The target was cytochrome c from Thiomicrorhabdus.

Target sequence: MTKEVVEDAQAAVEASTETASAGVNGQQAYSTCIGCHGANGEGGVGPQLNNQAPADIVAKLEKYKAGEQMGPMTGMMAPMAQGLSSEQMEAIAAFIGAK

Starting nanobody, numbered sequentially along the chain: QVQLQESGGGLVAAGGSLRLSCAASGNIDSIDVMGWYRQAPGKERELVASILSDGRTDYADSVKGRFTISRDNAKNTVYLAMASLKPEDTAVYYCAALSFRRDYYTGLLILSDAYWGQGTQVTVSS

Here is the predicted structure of the unmutated complex.
């Protein structure tokens, strides 16, 4: 590949990373949550999410990621939250939270 | 297939104690988490205590300090010791067993299987 094409690909990857963070597909990012929280956030193994404000969902995910004790799901949710970026958390919350 | 059988429920006066048991059988090697849920009349089922395979326990605030979850790995049995029971603790209690796997593409944990017992009634009289 020419240097210019490589630079364009790297810029696209960097822009895609920033855009993916800002434009992260919430439905896709939520796919790993479905087993516990339901396809529509109705709950199951985990609590209902579609009755919570998106900002509250993000705040809870950030607390889990930080290792805060959040109740009976902490041991399960902490490692899951640790795998998420802040942008993924925002996209998930906007997708599944209360409208 | 994993089968869970709860026992130990019943009627108890407020301030009393009970111990629930949940015996697991079948293909139990993959179980990562066991927990106790409860469902009171007209309420959604809620997790009250969990125990991970490494021994970590977590509790709902409403039961912390009164309930203790424990596991006997040799018997594949999980216990919920309930003390200082309140009428608000009246519910059907369900044992659950959960297995997780890492999603190859995202690296995130996803629920692979969830198994549920048939439930045992706990009634706390005032």
């Amino acid at each position: 590949m020419t240097k210019e094409v490589v630079e364009d690909a790297q810029a696209a990857v960097e822009a895609s990373t920033e855009t993916a963070s800002a434009g992260v597909n919430g439905q896709q990012a939520y796919s790993t949550c479905i087993g516990c929280h339901g396809a529509n956030g109705e709950g199951g193994v985990g609590p209902q999410l579609n009755n919570q404000a998106p900002a509250d969902i993000v705040a809870k995910l950030e607390k889990y990621k930080a290792g805060e004790q959040m109740g009976p799901m902490t041991g399960m949710m902490a490692p899951m939250a640790q795998g998420l970026s802040s942008e993924q958390m925002e996209a998930i919350a906007a997708f599944i939270g209360a409208k | 297939q994993v089968q869970l059988q709860e026992s130990g429920g019943g009627l108890v006066a407020a301030g009393g104690s009970l111990r629930l048991s949940c015996a697991a059988s079948g293909n139990i090697d993959s179980i990562d988490v066991m927990g106790w849920y409860r469902q009171a009349p007209g309420k959604e089922r809620e997790l009250v205590a969990s125990i991970l395979s490494d021994g970590r326990t977590d509790y709902a605030d409403s039961v912390k300090g009164r309930f203790t979850i424990s596991r006997d790995n040799a018997k594949n049995t999980v216990y919920l010791a309930m003390a200082s029971l309140k009428p608000e603790d009246t519910a059907v209690y369900y044992c659950a067993a959960l297995s997780f796997r890492r999603d190859y593409y995202t690296g995130l944990l996803i629920l692979s299987d969830a198994y549920w017992g048939q439930g045992t009634q706990v009634t706390v009289s005032s």

Every structure and every change in binding described here was predicted by computation, and none was measured.

## Trial 1: Ser50 to Trp

With Ser50 to Trp in the binder's CDR2, the predicted interaction was badly undermined. Serine had hydrogen-bonded to the backbone of the target's Pro72, whereas the variant could not be placed reliably. A small hydroxyl can reach backbone where a bulky indole probably cannot fit. The starting design remained the incumbent, our best so far.

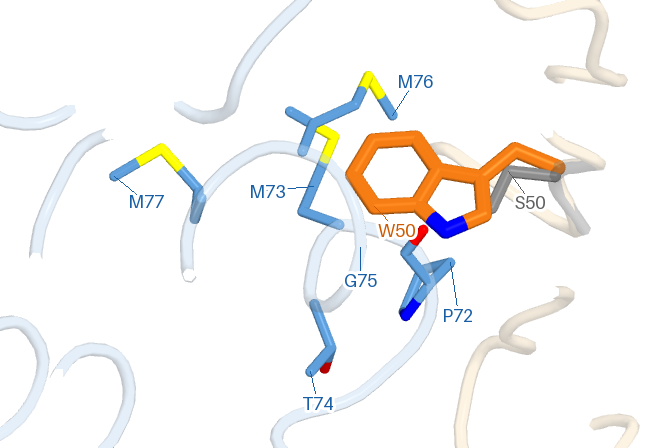
Ser50 to Trp, overlaid on the earlier pose near target Pro72 and Met73, with the old side chain gray, the new one orange and target residues blue. These views use one predicted model apiece and draw its polar contacts as dashes; a bond that most other predictions lack is treated as absent in the text.

## Trial 2: Asp58 to Glu

Swapping Asp58 to Glu, also in CDR2, left a weaker predicted binder. Both acids lay against the target's Pro72 and hydrogen-bonded to its Gly75 backbone. Glutamate added packing and a backbone hydrogen bond at target Thr74, but the binder's Arg56 lost touch with Gly75. The extra length may have disturbed that neighbor.

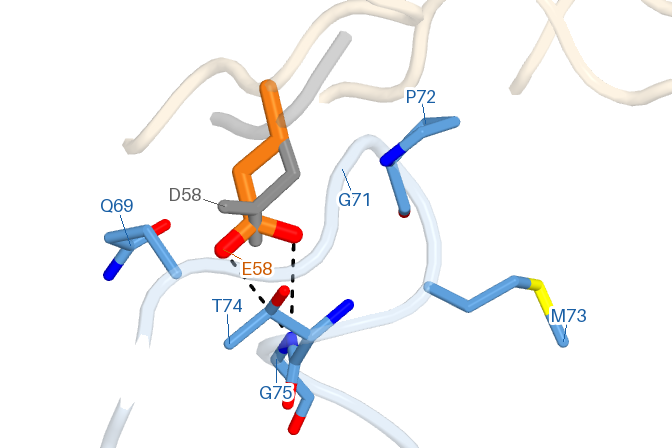
Asp58 to Glu, with target Pro72, Thr74 and Gly75.

## Trial 3: Leu111 to Val

Against this target, Leu111 to Val in CDR3 made for a far worse binder in the model. Leucine had covered the target's Gly35 and Cys36, while valine touched only Cys36. The side chain stayed hydrophobic, so lost reach was the likely problem.

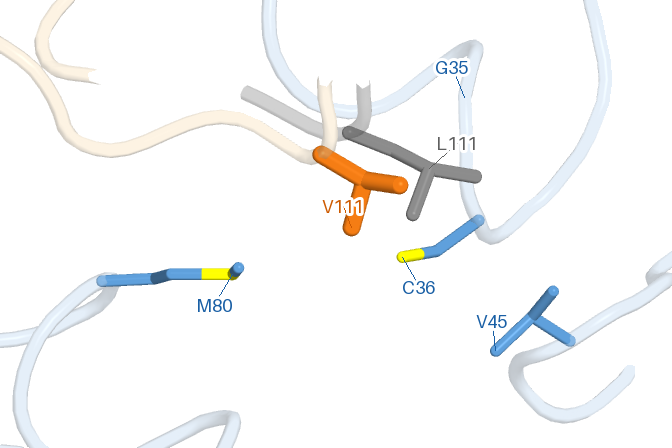
Leu111 to Val, with target Gly35 and Cys36.

## Trial 4: Asp58 to Leu

Introducing Asp58 to Leu brought a steep decline in predicted binding, and no dependable arrangement emerged. Leucine branches much as aspartate does, but it cannot supply the hydrogen bond to the target's Gly75 backbone. A similar outline was apparently insufficient.

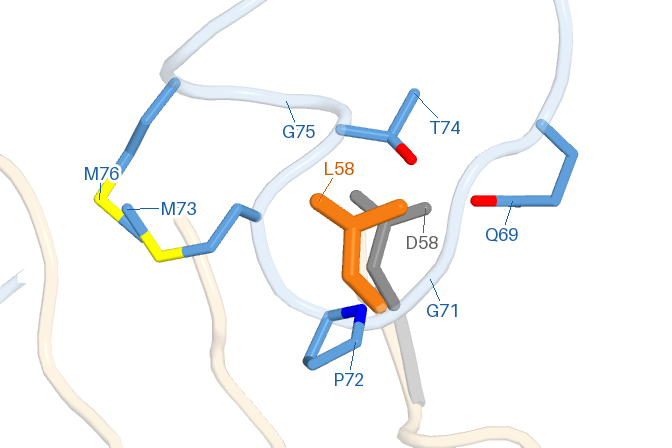
Asp58 to Leu, overlaid on the earlier pose near target Pro72 and Gly75.

## Trial 5: Ser112 to Pro

The bottom line on Ser112 to Pro in CDR3 was much poorer predicted binding. Serine had no lasting contact with the target, yet the variant's position became uncertain, so lost contacts at this residue could not explain it. Proline restricts the backbone and may have distorted the loop carrying the binder's Leu111.

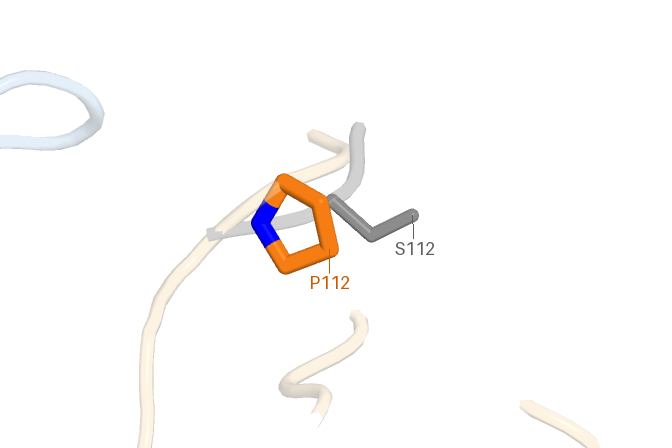
Ser112 to Pro, with no target residue near enough to draw.

## Trial 6: Asp58 to Asn

Owing to Asp58 to Asn, the modelled interaction was severely weakened, with no trustworthy placement. Asparagine keeps aspartate's size but loses the charge and trades an accepting oxygen for a donating amide group. That suggested the carboxylate itself mattered beside the target's Gly75 backbone.

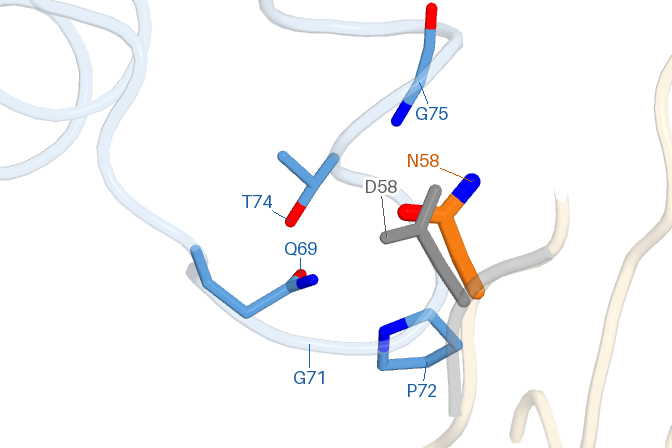
Asp58 to Asn, overlaid on the earlier pose near target Pro72 and Gly75.

## Trial 7: Leu98 to Phe

Exchanging Leu98 to Phe in CDR3 produced a stronger predicted binder. Leucine had rested on the target's Val45, and phenylalanine kept that contact while also reaching Met76. The broad ring plausibly bridged these hydrophobic side chains, and methionine packs well against aromatic faces. This variant became the incumbent.

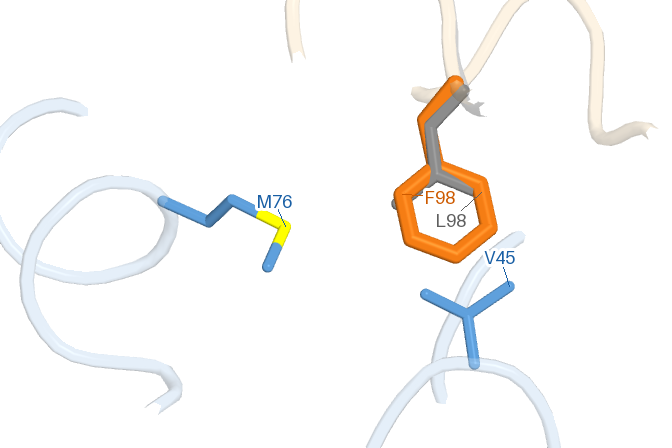
Leu98 to Phe, with target Val45 and Met76.

## Trial 8: Phe98 to Gln

Phe98 to Gln made for a much worse binder, by the prediction. The ring had spanned the target's Val45 and Met76, while the glutamine variant found no convincing fit. A polar amide was probably a poor partner for a patch that had accepted both leucine and phenylalanine. Phe98 stayed.

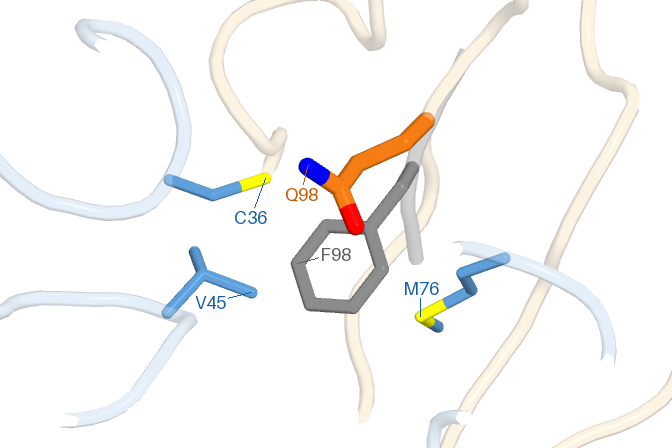
Phe98 to Gln, with target Cys36, Val45 and Met76.

## Trial 9: Asp58 to Ala

When Asp58 to Ala was introduced, predicted binding fell sharply. In the incumbent, aspartate now hydrogen-bonded to the target's Gln69 as well as contacting Pro72 and the Gly75 backbone. A methyl group cannot form hydrogen bonds, which may be why the variant's placement was doubtful.

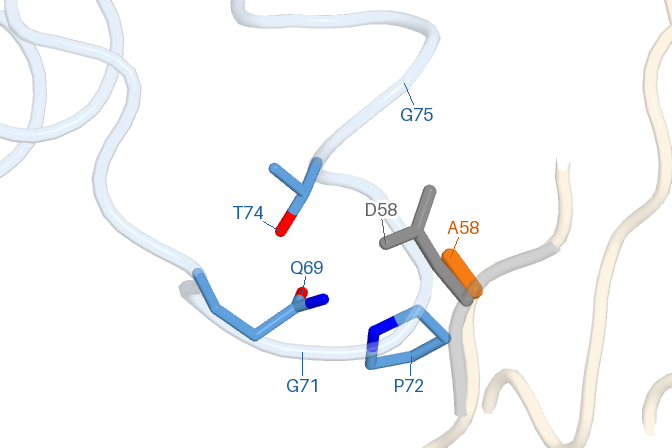
Asp58 to Ala, overlaid on the earlier pose near target Gln69, Pro72 and Gly75.

## Trial 10: Ser50 to His

For Ser50 to His, the verdict was far poorer computed binding, without a reliable complex. Histidine can form hydrogen bonds, but its ring would hold the donor farther out than the serine hydroxyl that met the target's Pro72 backbone. As with tryptophan, crowding seemed likely.

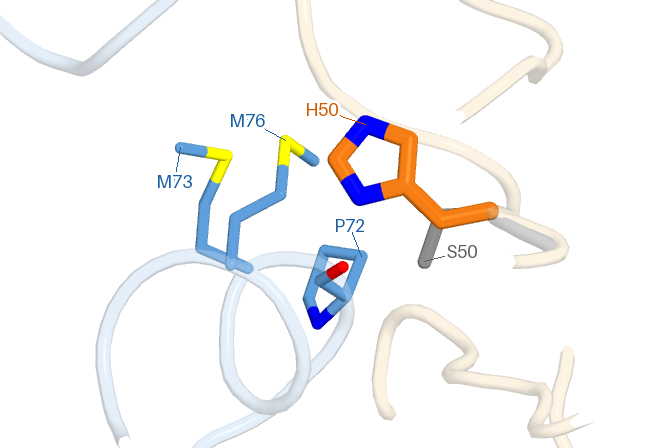
Ser50 to His, overlaid on the earlier pose near target Pro72, Met73 and Met76.

## Trial 11: Asp58 to Ser

Because of Asp58 to Ser, the predicted interaction suffered greatly. Serine still sat against the target's Pro72, but the hydrogen bonds to Gln69 and Gly75 disappeared, as did the contact between binder Arg56 and target Gly75. A short, neutral hydroxyl apparently could not stand in for the carboxylate.

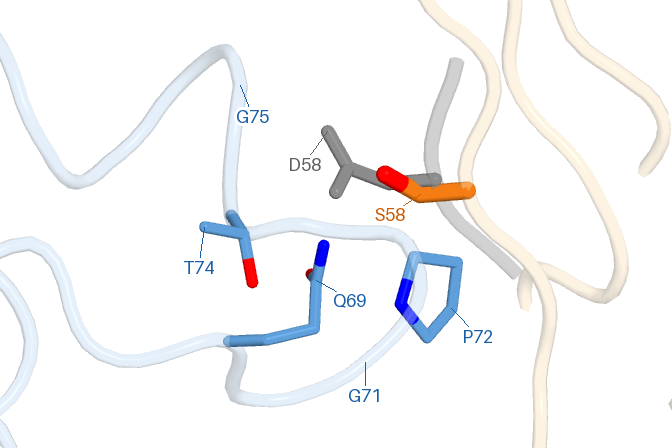
Asp58 to Ser, with target Gln69, Pro72 and Gly75.

## Trial 12: Ser50 to Tyr

With Ser50 to Tyr swapped in, the binder ended up much weaker in the model, and its position was unresolved. Tyrosine retains a hydroxyl, but at the far end of a ring. The hydrogen bond to the target's Pro72 backbone probably required one on a short side chain.

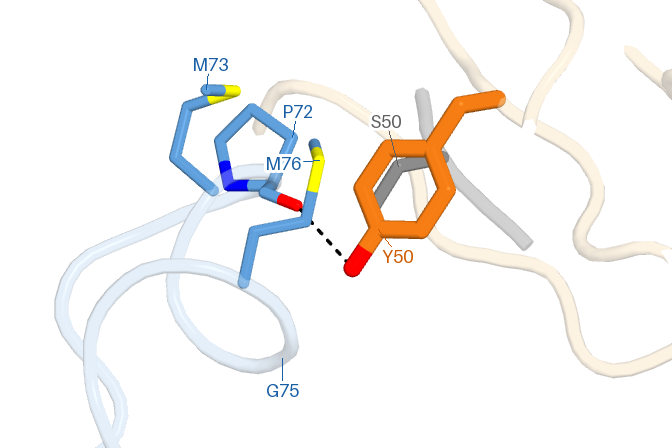
Ser50 to Tyr, with target Pro72, Met73, Gly75 and Met76.

## Trial 13: Asp58 to Arg

Against the target, Asp58 to Arg gave a far worse predicted binder, with no credible docking arrangement. Arginine reverses the charge, adds length and donates hydrogen bonds where aspartate accepts them. Any of these could have upset the fit to the target's Gln69, Pro72 and Gly75.

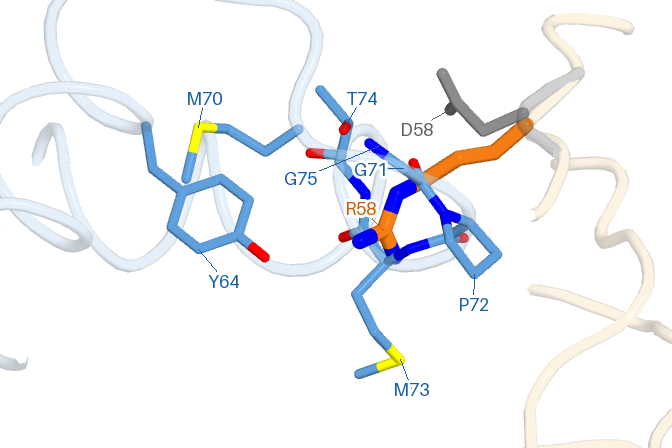
Asp58 to Arg, overlaid on the earlier pose near target Pro72, Thr74 and Gly75.

## Trial 14: Phe100 to Ile

Introducing Phe100 to Ile in CDR3 caused a large drop in predicted binding. Phenylalanine had leaned on the target's Met76 and Met80, whereas the variant could not be positioned with assurance. Isoleucine is hydrophobic too, but shorter and branched near the backbone, so it probably could not reproduce the ring's fit.

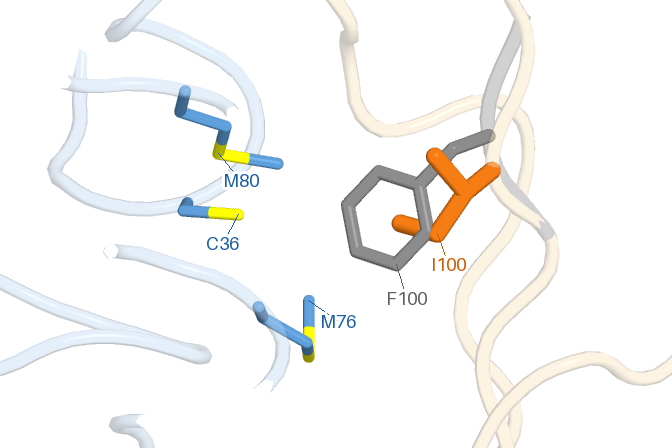
Phe100 to Ile, with target Cys36, Met76 and Met80.

## Trial 15: Phe100 to Tyr

The upshot of Phe100 to Tyr was poorer predicted binding, though the loss was milder than with isoleucine. Tyrosine kept the target's Met80 but lost Met76. Retaining the ring seemed to preserve part of the fit, while the added hydroxyl may have shifted it within these nonpolar surroundings.

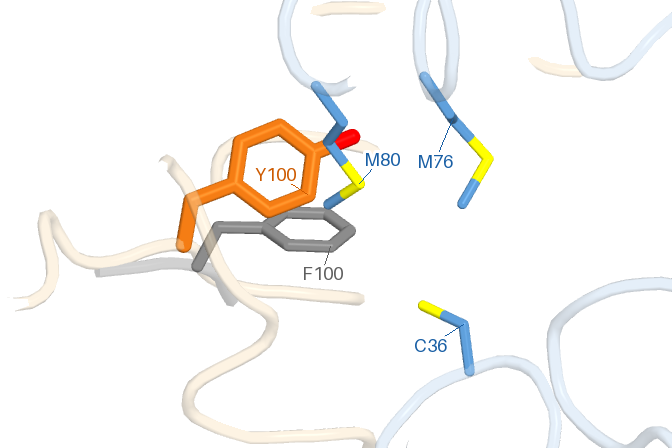
Phe100 to Tyr, with target Cys36, Met76 and Met80.

## Trial 16: Leu108 to Arg

Through Leu108 to Arg in CDR3, the modelled interaction was reinforced. Leucine had touched the target's Thr32, Gly83 and Leu84. Arginine gave up Gly83, packed against Ala29, Thr32 and Leu84, and hydrogen-bonded to Thr32 and the Ala29 backbone. Its hydrocarbon stem presumably preserved the packing while its tip engaged polar groups that leucine could not. This became the incumbent, carrying Phe98 and Arg108.

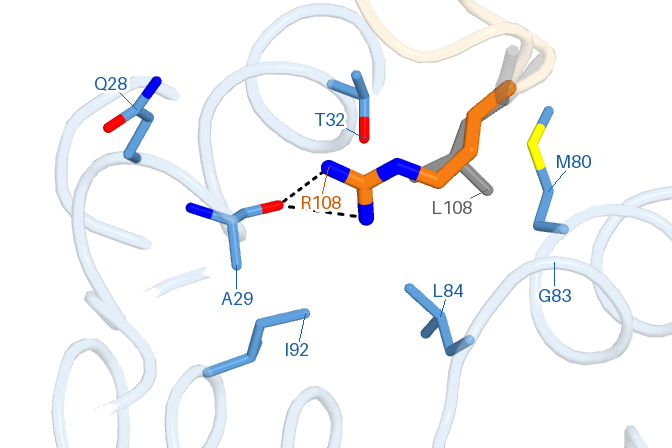
Leu108 to Arg, with target Ala29, Thr32, Gly83 and Leu84.

## Trial 17: Asp58 to Gly

Swapping Asp58 to Gly left a far weaker predicted binder. Glycine only grazed the target's Gly71 and Pro72, and the hydrogen bonds to Gln69 and Gly75 were gone. The binder's Arg56 again lost target Gly75, as it had with glutamate and serine, suggesting that aspartate also helped position this neighbor.

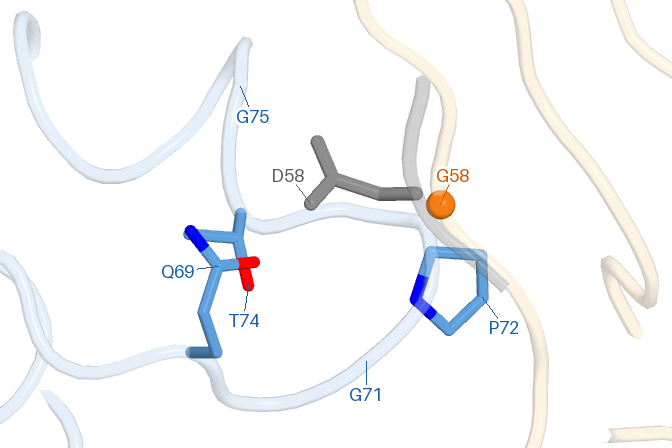
Asp58 to Gly, with target Gln69, Gly71, Pro72 and Gly75.

## Trial 18: Met34 to Val

Met34 to Val in CDR1 made for an essentially unchanged binder in the prediction. Neither side chain kept up any contact with the target, and this hydrophobic exchange was apparently tolerated. The incumbent retained Met34.

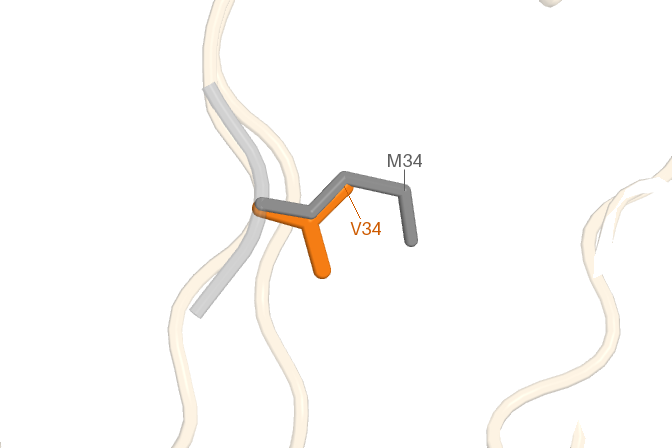
Met34 to Val, with no target residue near enough to draw.

## Trial 19: Ile110 to Lys

Introducing Ile110 to Lys in CDR3 brought an improvement in predicted binding. Both residues packed against the target's Thr32, so the contacts did not explain the gain. Lysine may have kept that packing with its stem while offering a charged tip to water. The substitution was retained.

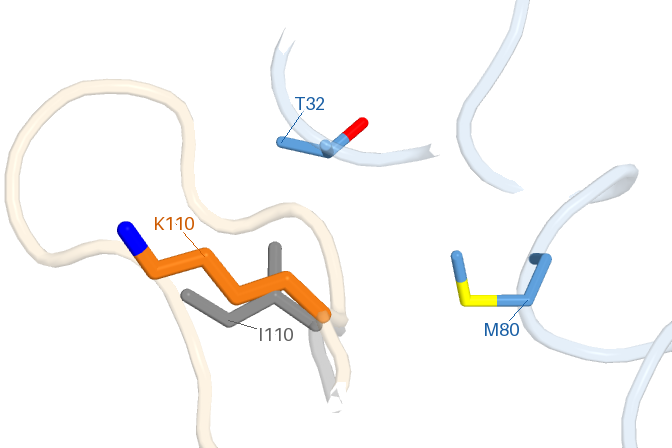
Ile110 to Lys, with target Thr32 and Met80.

## The final design

The best design combined Leu98 to Phe, Leu108 to Arg and Ile110 to Lys, all in CDR3. It was predicted to bind far better than the start, with a confidently modelled interface.

Final sequence: QVQLQESGGGLVAAGGSLRLSCAASGNIDSIDVMGWYRQAPGKERELVASILSDGRTDYADSVKGRFTISRDNAKNTVYLAMASLKPEDTAVYYCAAFSFRRDYYTGRLKLSDAYWGQGTQVTVSS

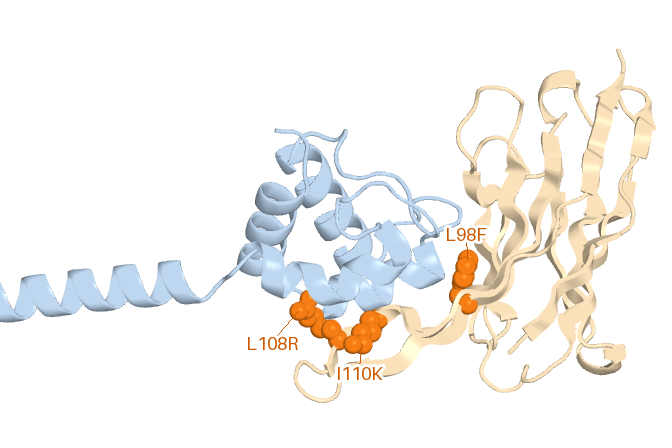
The final complex, with the target pale blue, the binder pale orange and the substituted side chains as orange spheres.

## What this target wants

At the target's Gln69 to Gly75 stretch, the predictions favored short polar side chains able to meet backbone. The binder's Ser50 outperformed every ring tried. Asp58 beat all its replacements, with glutamate the least damaging, which pointed to a need for both the carboxylate and its exact reach.

Over the target's Val45 and Met76, they favored hydrophobic rings: phenylalanine at binder positions 98 and 100, both touching Met76 in the final model. Binder position 111 was better served by leucine than valine against target Gly35 and Cys36. Around target Ala29 and Thr32, long side chains with positive tips were preferred, namely the binder's Arg108 and Lys110, although only arginine showed new hydrogen bonds.

Other contacts went untested. The binder's Tyr37 and Trp116 met target Val45, its Leu47 and Ala60 met Pro72, its Leu52 and Arg56 met Gly75, its Val33 met Met76, and its Leu109 met Pro79 and Met80.

In the binder, the predictions argued against bulk at position 50, replacing Asp58, polar groups at 98 or 100, shorter branched side chains at 100 or 111, and proline at 112.